The starting design is a nanobody (VHH) set against an LSM domain-containing protein from Lacticaseibacillus, of which the sequence here may be a single domain. All structures are model-generated, and effects on binding are predicted from them rather than measured.

Target: MNLDKYLFKNVRLTFSDGQILVGYIDDVTEAYDNENNEQSMTIIPAEGSLKGRPVEVFKSEIETVS

Starting design: DVQLVESGGGLVQAGGSLGLSCAASGTIYRIYAMGWYRQAPGKQREMVATSFSDGRTKYADSAKGRFTISRDNAKNTVYLQMNSLKPEDTAVYYCNYRLPVSPYMRLIYWGQGTQVTVSS

Predicted complex (target, then binder):
Amino acid sequence: MNLDKYLFKNVRLTFSDGQILVGYIDDVTEAYDNENNEQSMTIIPAEGSLKGRPVEVFKSEIETVS
Amino acid sequence: DVQLVESGGGLVQAGGSLGLSCAASGTIYRIYAMGWYRQAPGKQREMVATSFSDGRTKYADSAKGRFTISRDNAKNTVYLQMNSLKPEDTAVYYCNYRLPVSPYMRLIYWGQGTQVTVSS
């Protein structure tokens, strides 16, 4: 899964424990720029306690993107 | 909540040196990463250097050999020593801290930015 295709899109993320995060992807960090050489993306949640605050998630932490 | 304050920016001659610092206020018991980014007019913000909690560092190619990131965990402060400065290093420099808020998420805090201007 290449995270670049989600840049500037609204997405719904799911995690292995069933948590859901819905929001806008305003940045993708390439693997070279991260400690574990994996992509991450910045999501701005549209709802919930973190609404409007930039949150980083790593590629390996995401179960699904829709 | 956490607030980040950058300092150390200014005007410097090409070939010169400048040290930046970024201090976090508030109670912080865990930081995943502390980093420096920069944005020149009309360009995208780019990573310059990142210090991870395990002691590893990463540098952009443009910064390697000239810039050094360091941190003082007791003060929740990250530093950027910039040597051999070039006019193309002119930018607003931002620090950010990435703090874990769940197993899957890190909240990103950004500073207000500090201007670095390198004259020829």

Numbering is sequential along each chain rather than by an antibody scheme, and residues belong to the binder unless marked as the target's. CDR3 runs alongside a target strand, with R106 and I108 making backbone hydrogen bonds to target E56 and P54. Y104 lies against target F15, D17 and E61, and M105 against target L21 and V55. CDR2 meets the loop carrying target N34 and E35. The start serves as the working design until another outranks it.

With M105I+R106K, predicted affinity decreases. I105 keeps target V55 but loses target L21, while K106 retains the backbone pairing without arginine's salt bridges to target E56 and E61. The effects of the two edits cannot be separated.

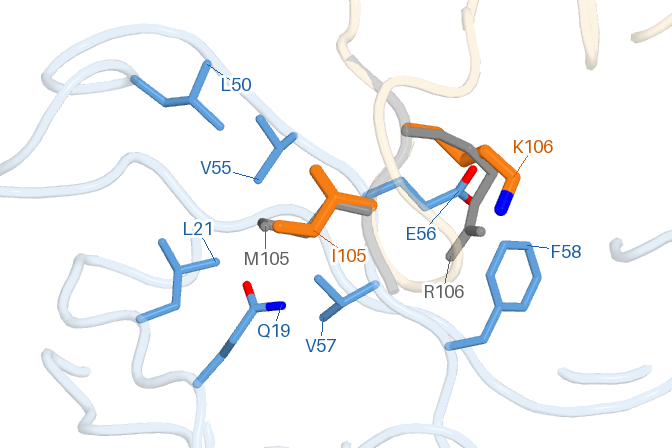
M105I+R106K near target L21, V55 and E56, with old side chains gray, new ones orange and target residues blue. Here and below, any dashes link polar atoms that lie close in one sampled model; the text counts only contacts that most of the models share.

F52L+M105N ranks far worse. The edits remove an aromatic ring from beside target N34 and E35 and put a polar amide where methionine met target L21 and V55. The model cannot place this design reliably, so its new contacts are unknown.

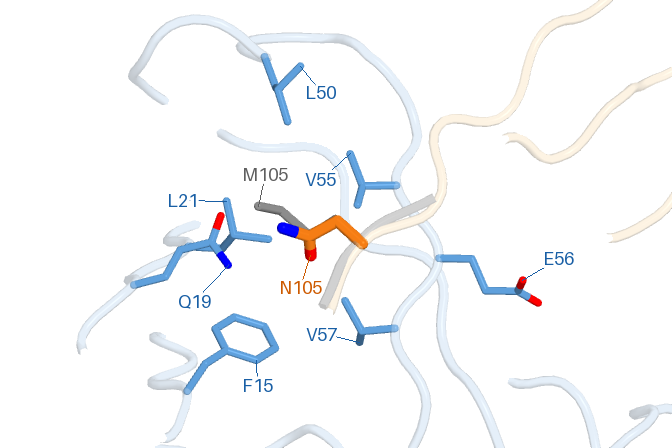
M105N beside target L21 and V55.

Y59F+Y104R weakens the modelled interaction. Position 59 loses its backbone hydrogen bond to target Y32. R104 still touches target F15 and E61 and forms a salt bridge with target D17, which may be a poor exchange for tyrosine's packing and hydrogen bond there.

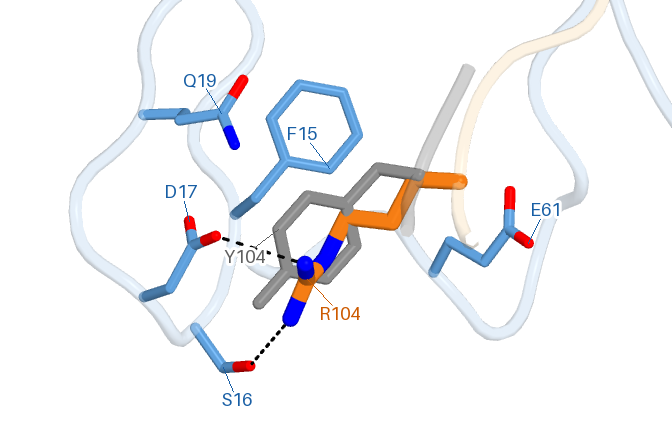
Y104R among target F15, S16, D17 and E61.

The F52Y+R106E design is far less likely to bind, by the model. No dependable pose emerges. Glutamate replaces an arginine that paired with target E56 and E61, making charge repulsion a plausible cause, though the added hydroxyl at 52 may contribute.

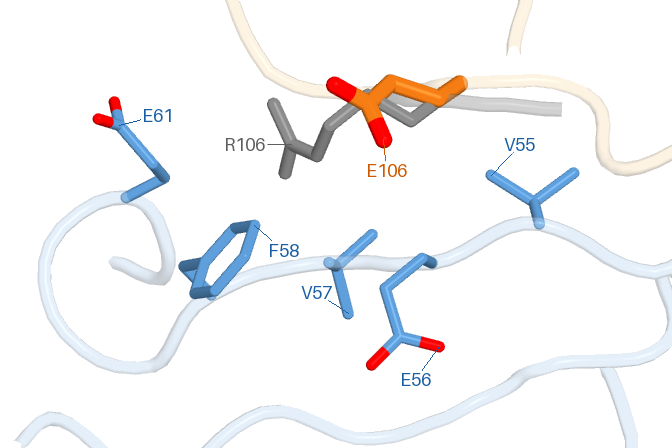
R106E near target E56, F58 and E61.

Y59K leaves predicted affinity about the same and is not carried forward. Lysine makes no lasting target contact, so the lost backbone hydrogen bond to target Y32 appears to matter little.

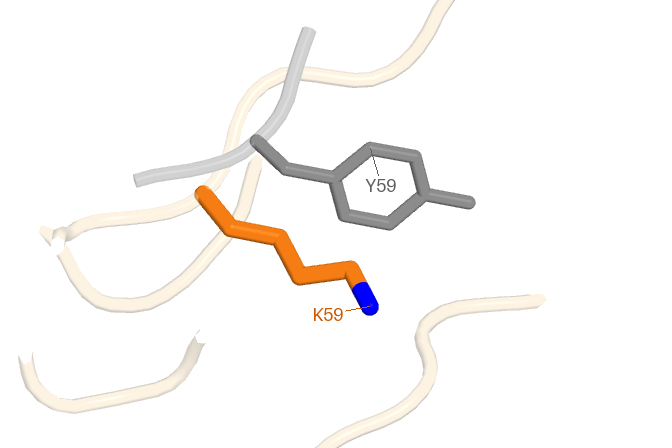
Y59K, with no target residue close enough to draw.

For Y59A+Y104R, predicted affinity is lower. A59 loses touch with the target, and R104 again pairs with target D17, this time without a hydrogen bond to target S16. Since losing the contact at 59 is tolerated, replacing the aromatic Y104 is the likelier cost.

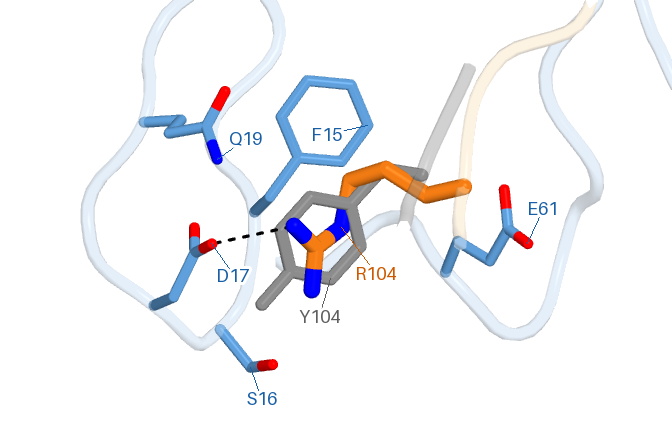
Y104R beside target F15, S16 and D17.

P103V+L107P makes the modelled interaction much weaker. P103 only grazed target E61, whereas L107 rested on target R53, between the residues that pair with the target's backbone. Proline could distort that stretch, or valine could loosen the preceding turn, but the pose is too uncertain to tell.

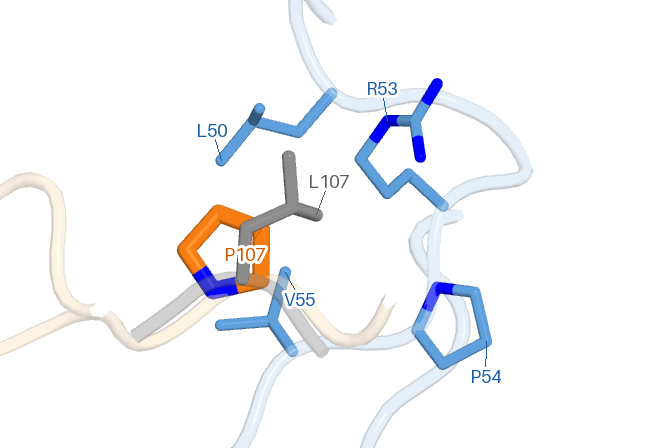
L107P near target L50, R53 and P54.

With F52R, predicted affinity increases greatly, and this becomes the working design. Arginine stays against target E35 but leaves target N34. Target E35 gains a hydrogen bond from T50 and a salt bridge from R98, and no longer lies close to the like-charged D54. The benefit probably comes from better surroundings for this glutamate, since R52 itself makes no salt bridge.

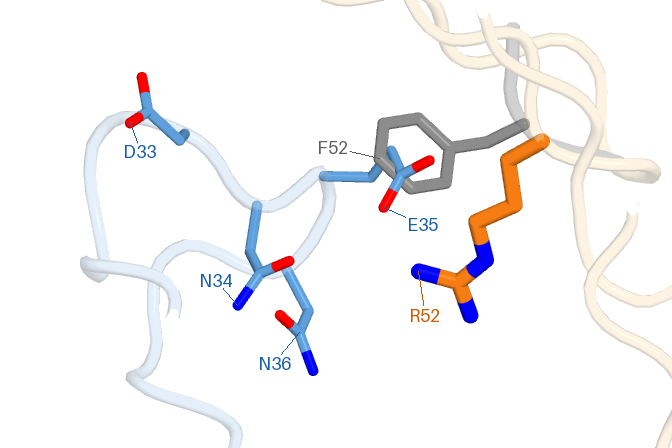
F52R beside target D33, N34 and E35.

R52E+Y104L sharply lowers predicted affinity. The model finds no convincing placement. An acid now occupies the position facing target E35, and leucine lacks the ring and hydroxyl that Y104 offered target F15 and S16, so either edit could be responsible.

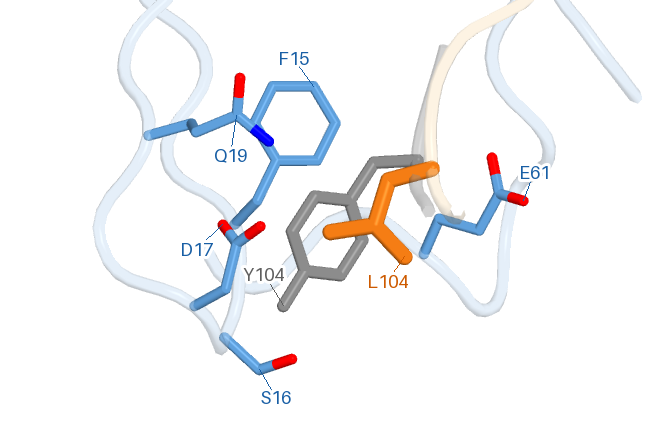
Y104L near target F15, S16 and D17.

R52F+R106K ranks far worse than the working design. D54 is again near target E35, which loses T50 and R98 as partners, although it gains a salt bridge from R56. K106 keeps only the backbone pairing with target E56. Reversing F52R may explain much of the drop.

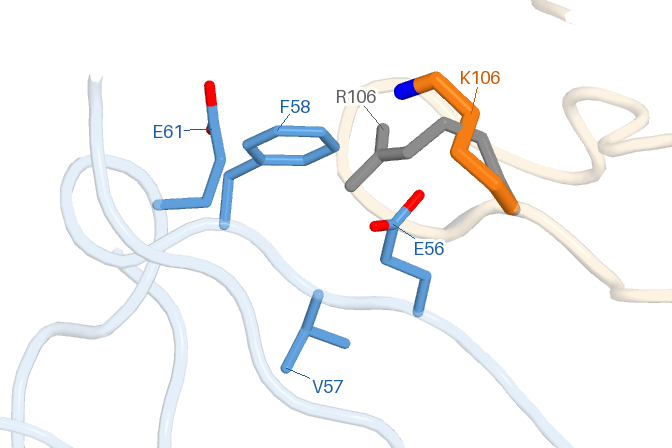
R106K beside target E56, F58 and E61.

R52W+D54S strengthens the modelled interaction, and both edits are carried forward. Tryptophan spreads over target N34 as well as E35, and serine hydrogen-bonds to target E35 where aspartate had no stable contact. Together, broader packing and a neutral donor seem to outweigh the loss of the T50 and R98 bonds to that glutamate.

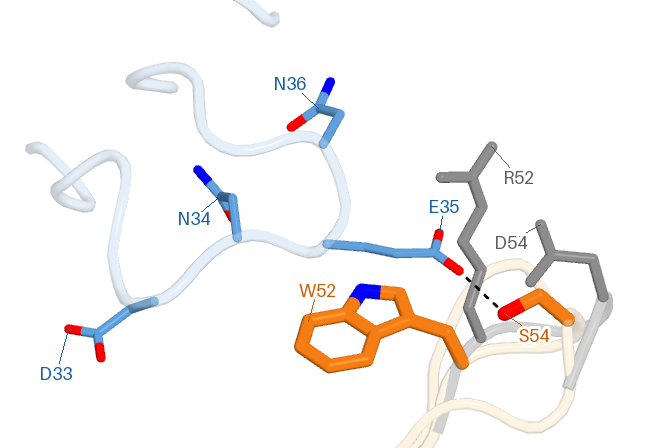
R52W+D54S near target D33, N34 and E35.

Y32A+Y109F ranks about level with the working design, which stays in place. A32 gives up the contact with target F58, and F109, lacking a hydroxyl, merely brushes target R53 instead of hydrogen-bonding to it. Both contacts look dispensable, although new packing against target D33 and N34 may compensate.

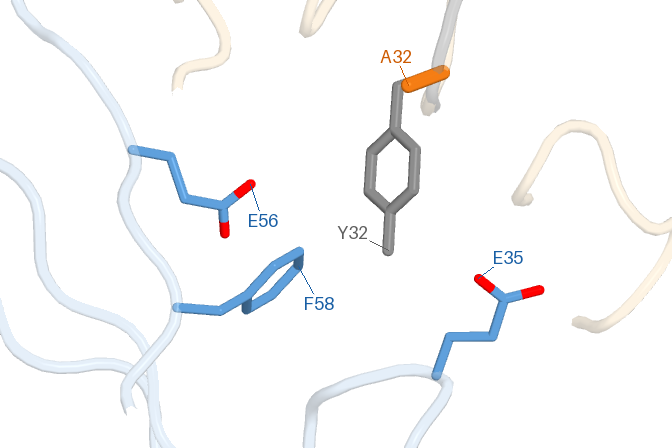
Binder Y32A near target E35, E56 and F58.

With S54N+L107F, predicted affinity is much lower. N54 preserves the hydrogen bond to target E35, and F107 adds target L50 and V55 to leucine's contact with target R53. These added contacts do not explain the result.

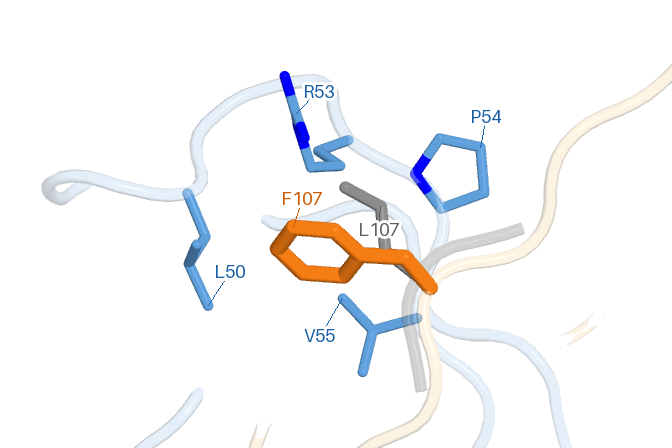
L107F among target L50, R53 and V55.

L107F alone also ranks far worse, so it is sufficient for a large loss without S54N. The ring again reaches target L50, R53 and V55. It may be too bulky or rigid to sit comfortably beside the paired backbones, even though it touches more of the target.

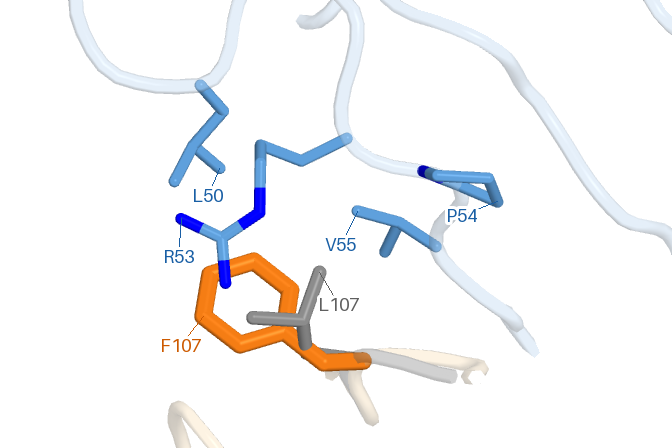
L107F beside target L50, R53, P54 and V55.

R56I+R98K gives higher predicted affinity and becomes the working design. I56 still leans on target E35 but loses arginine's hydrogen bond to its backbone. K98 keeps the salt bridge to target E56 and adds packing there. Binder Y32 gains a hydrogen bond to target E35, while M47 and W52 meet target D33. The smaller side chains may let the surfaces settle together, but neither edit can be credited alone.

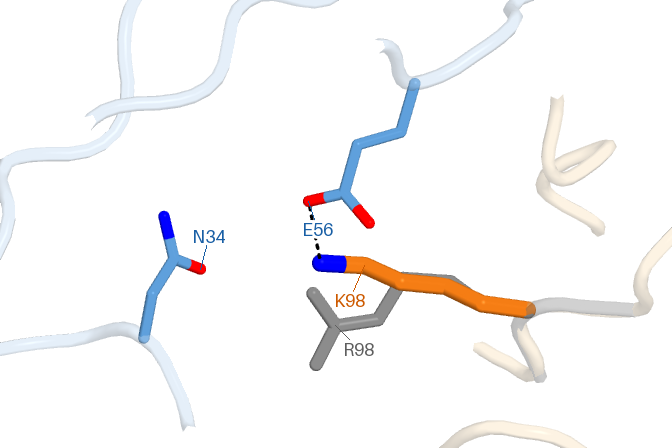
R98K near target N34 and E56.

The M105N design is less likely to bind, by the model. Asparagine retains target V55 but loses target L21, as isoleucine did. This hydrophobic patch appears to favor methionine's long, flexible, nonpolar side chain.

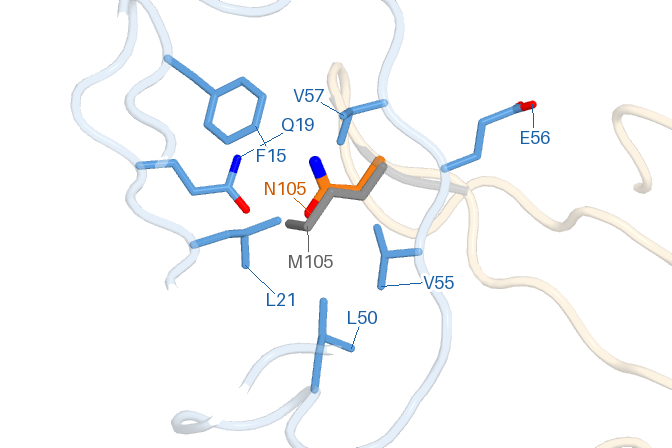
M105N near target F15, L21 and V55.

R106Y+L107F decreases predicted affinity. Y106 keeps the backbone pairing and the contact with target F58 but cannot form arginine's salt bridges. F107 adds target V55, while I108 loses its packing against target P54. Given its earlier effect alone, L107F is the likelier cause.

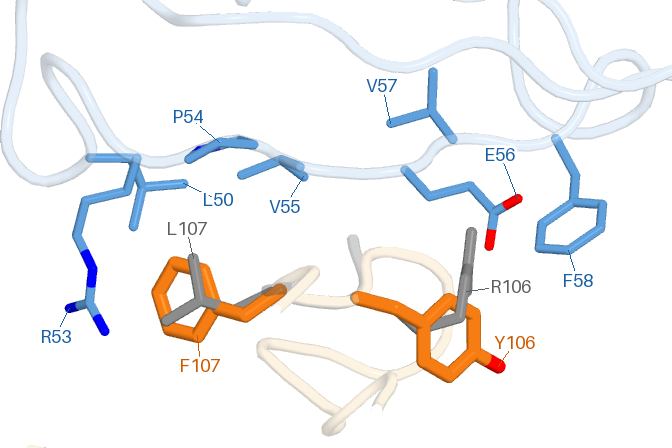
R106Y+L107F alongside target L50, R53, V55, E56 and F58.

With R106P+Y109F, the modelled interaction gets far weaker. No trustworthy pose is found. Proline has no backbone NH to donate to target E56, so it probably breaks the strand pairing. Y109F, tolerated earlier alongside Y32A, is less suspect.

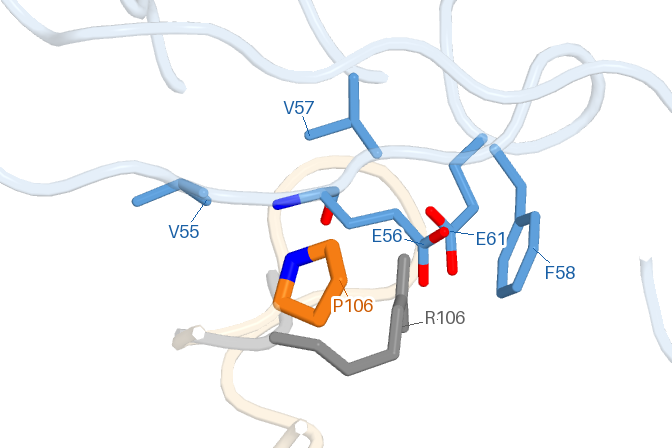
R106P laid onto the working design's pose, near target V55, E56 and F58.

R106Y alone leaves predicted affinity essentially unchanged and is not adopted. The salt bridges to target E56 and E61 disappear, while the backbone bond to target E56 and the packing against target F58 persist. These may matter more than the charge, though new contacts from Y104 to target Q19 and from M105 to target F15 could offset a loss.

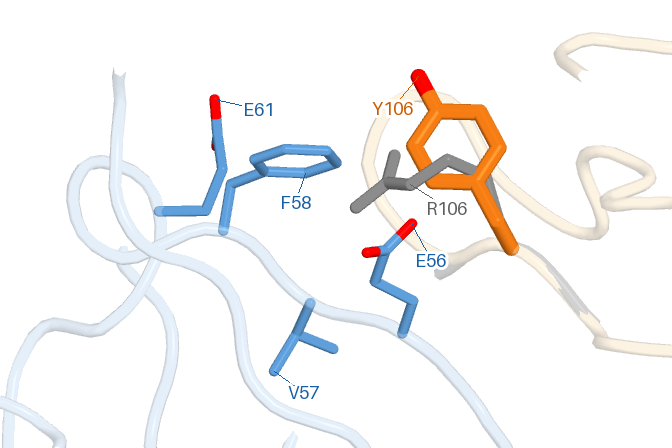
R106Y beside target E56, F58 and E61.

The best design overall is F52W+D54S+R56I+R98K relative to the start. It ranks far better than the starting design, and its interface is predicted with confidence.

Final design: DVQLVESGGGLVQAGGSLGLSCAASGTIYRIYAMGWYRQAPGKQREMVATSWSSGITKYADSAKGRFTISRDNAKNTVYLQMNSLKPEDTAVYYCNYKLPVSPYMRLIYWGQGTQVTVSS

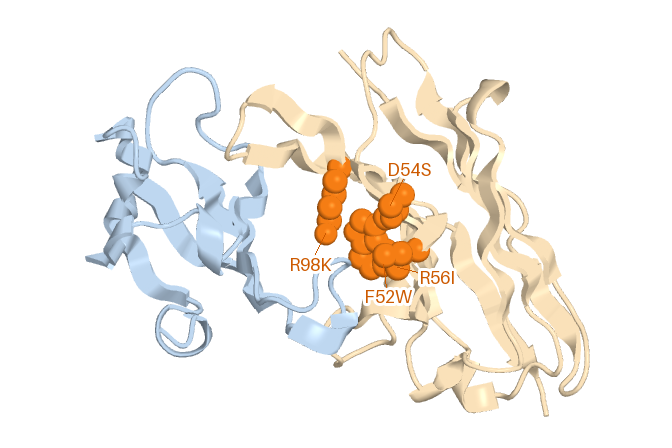
The final complex, with the target pale blue, the binder pale orange and side chains that differ from the start as orange spheres.

The predictions favor a binder that both accommodates the acidic stretch around target E35 and pairs with the target's backbone at P54 and E56. At the acidic stretch, they favor arginine at 52 or, better, tryptophan there together with a small neutral hydrogen-bond donor at 54. Isoleucine at 56 combined with lysine at 98, which pairs with target E56, improves the prediction further. Along CDR3, they favor tyrosine at 104 against target F15 and D17, methionine at 105 reaching target L21, arginine or tyrosine at 106 over target F58, and leucine at 107, with the backbone bonds of 106 and 108 intact. Binder positions 32, 59 and 109 appear more permissive.

The clearest things to avoid are phenylalanine at 107 and a short polar side chain at 105. Designs with paired edits also argue, less directly, against acids facing target E35, E56 or E61, loss of the ring at 104, and proline in the paired stretch of CDR3.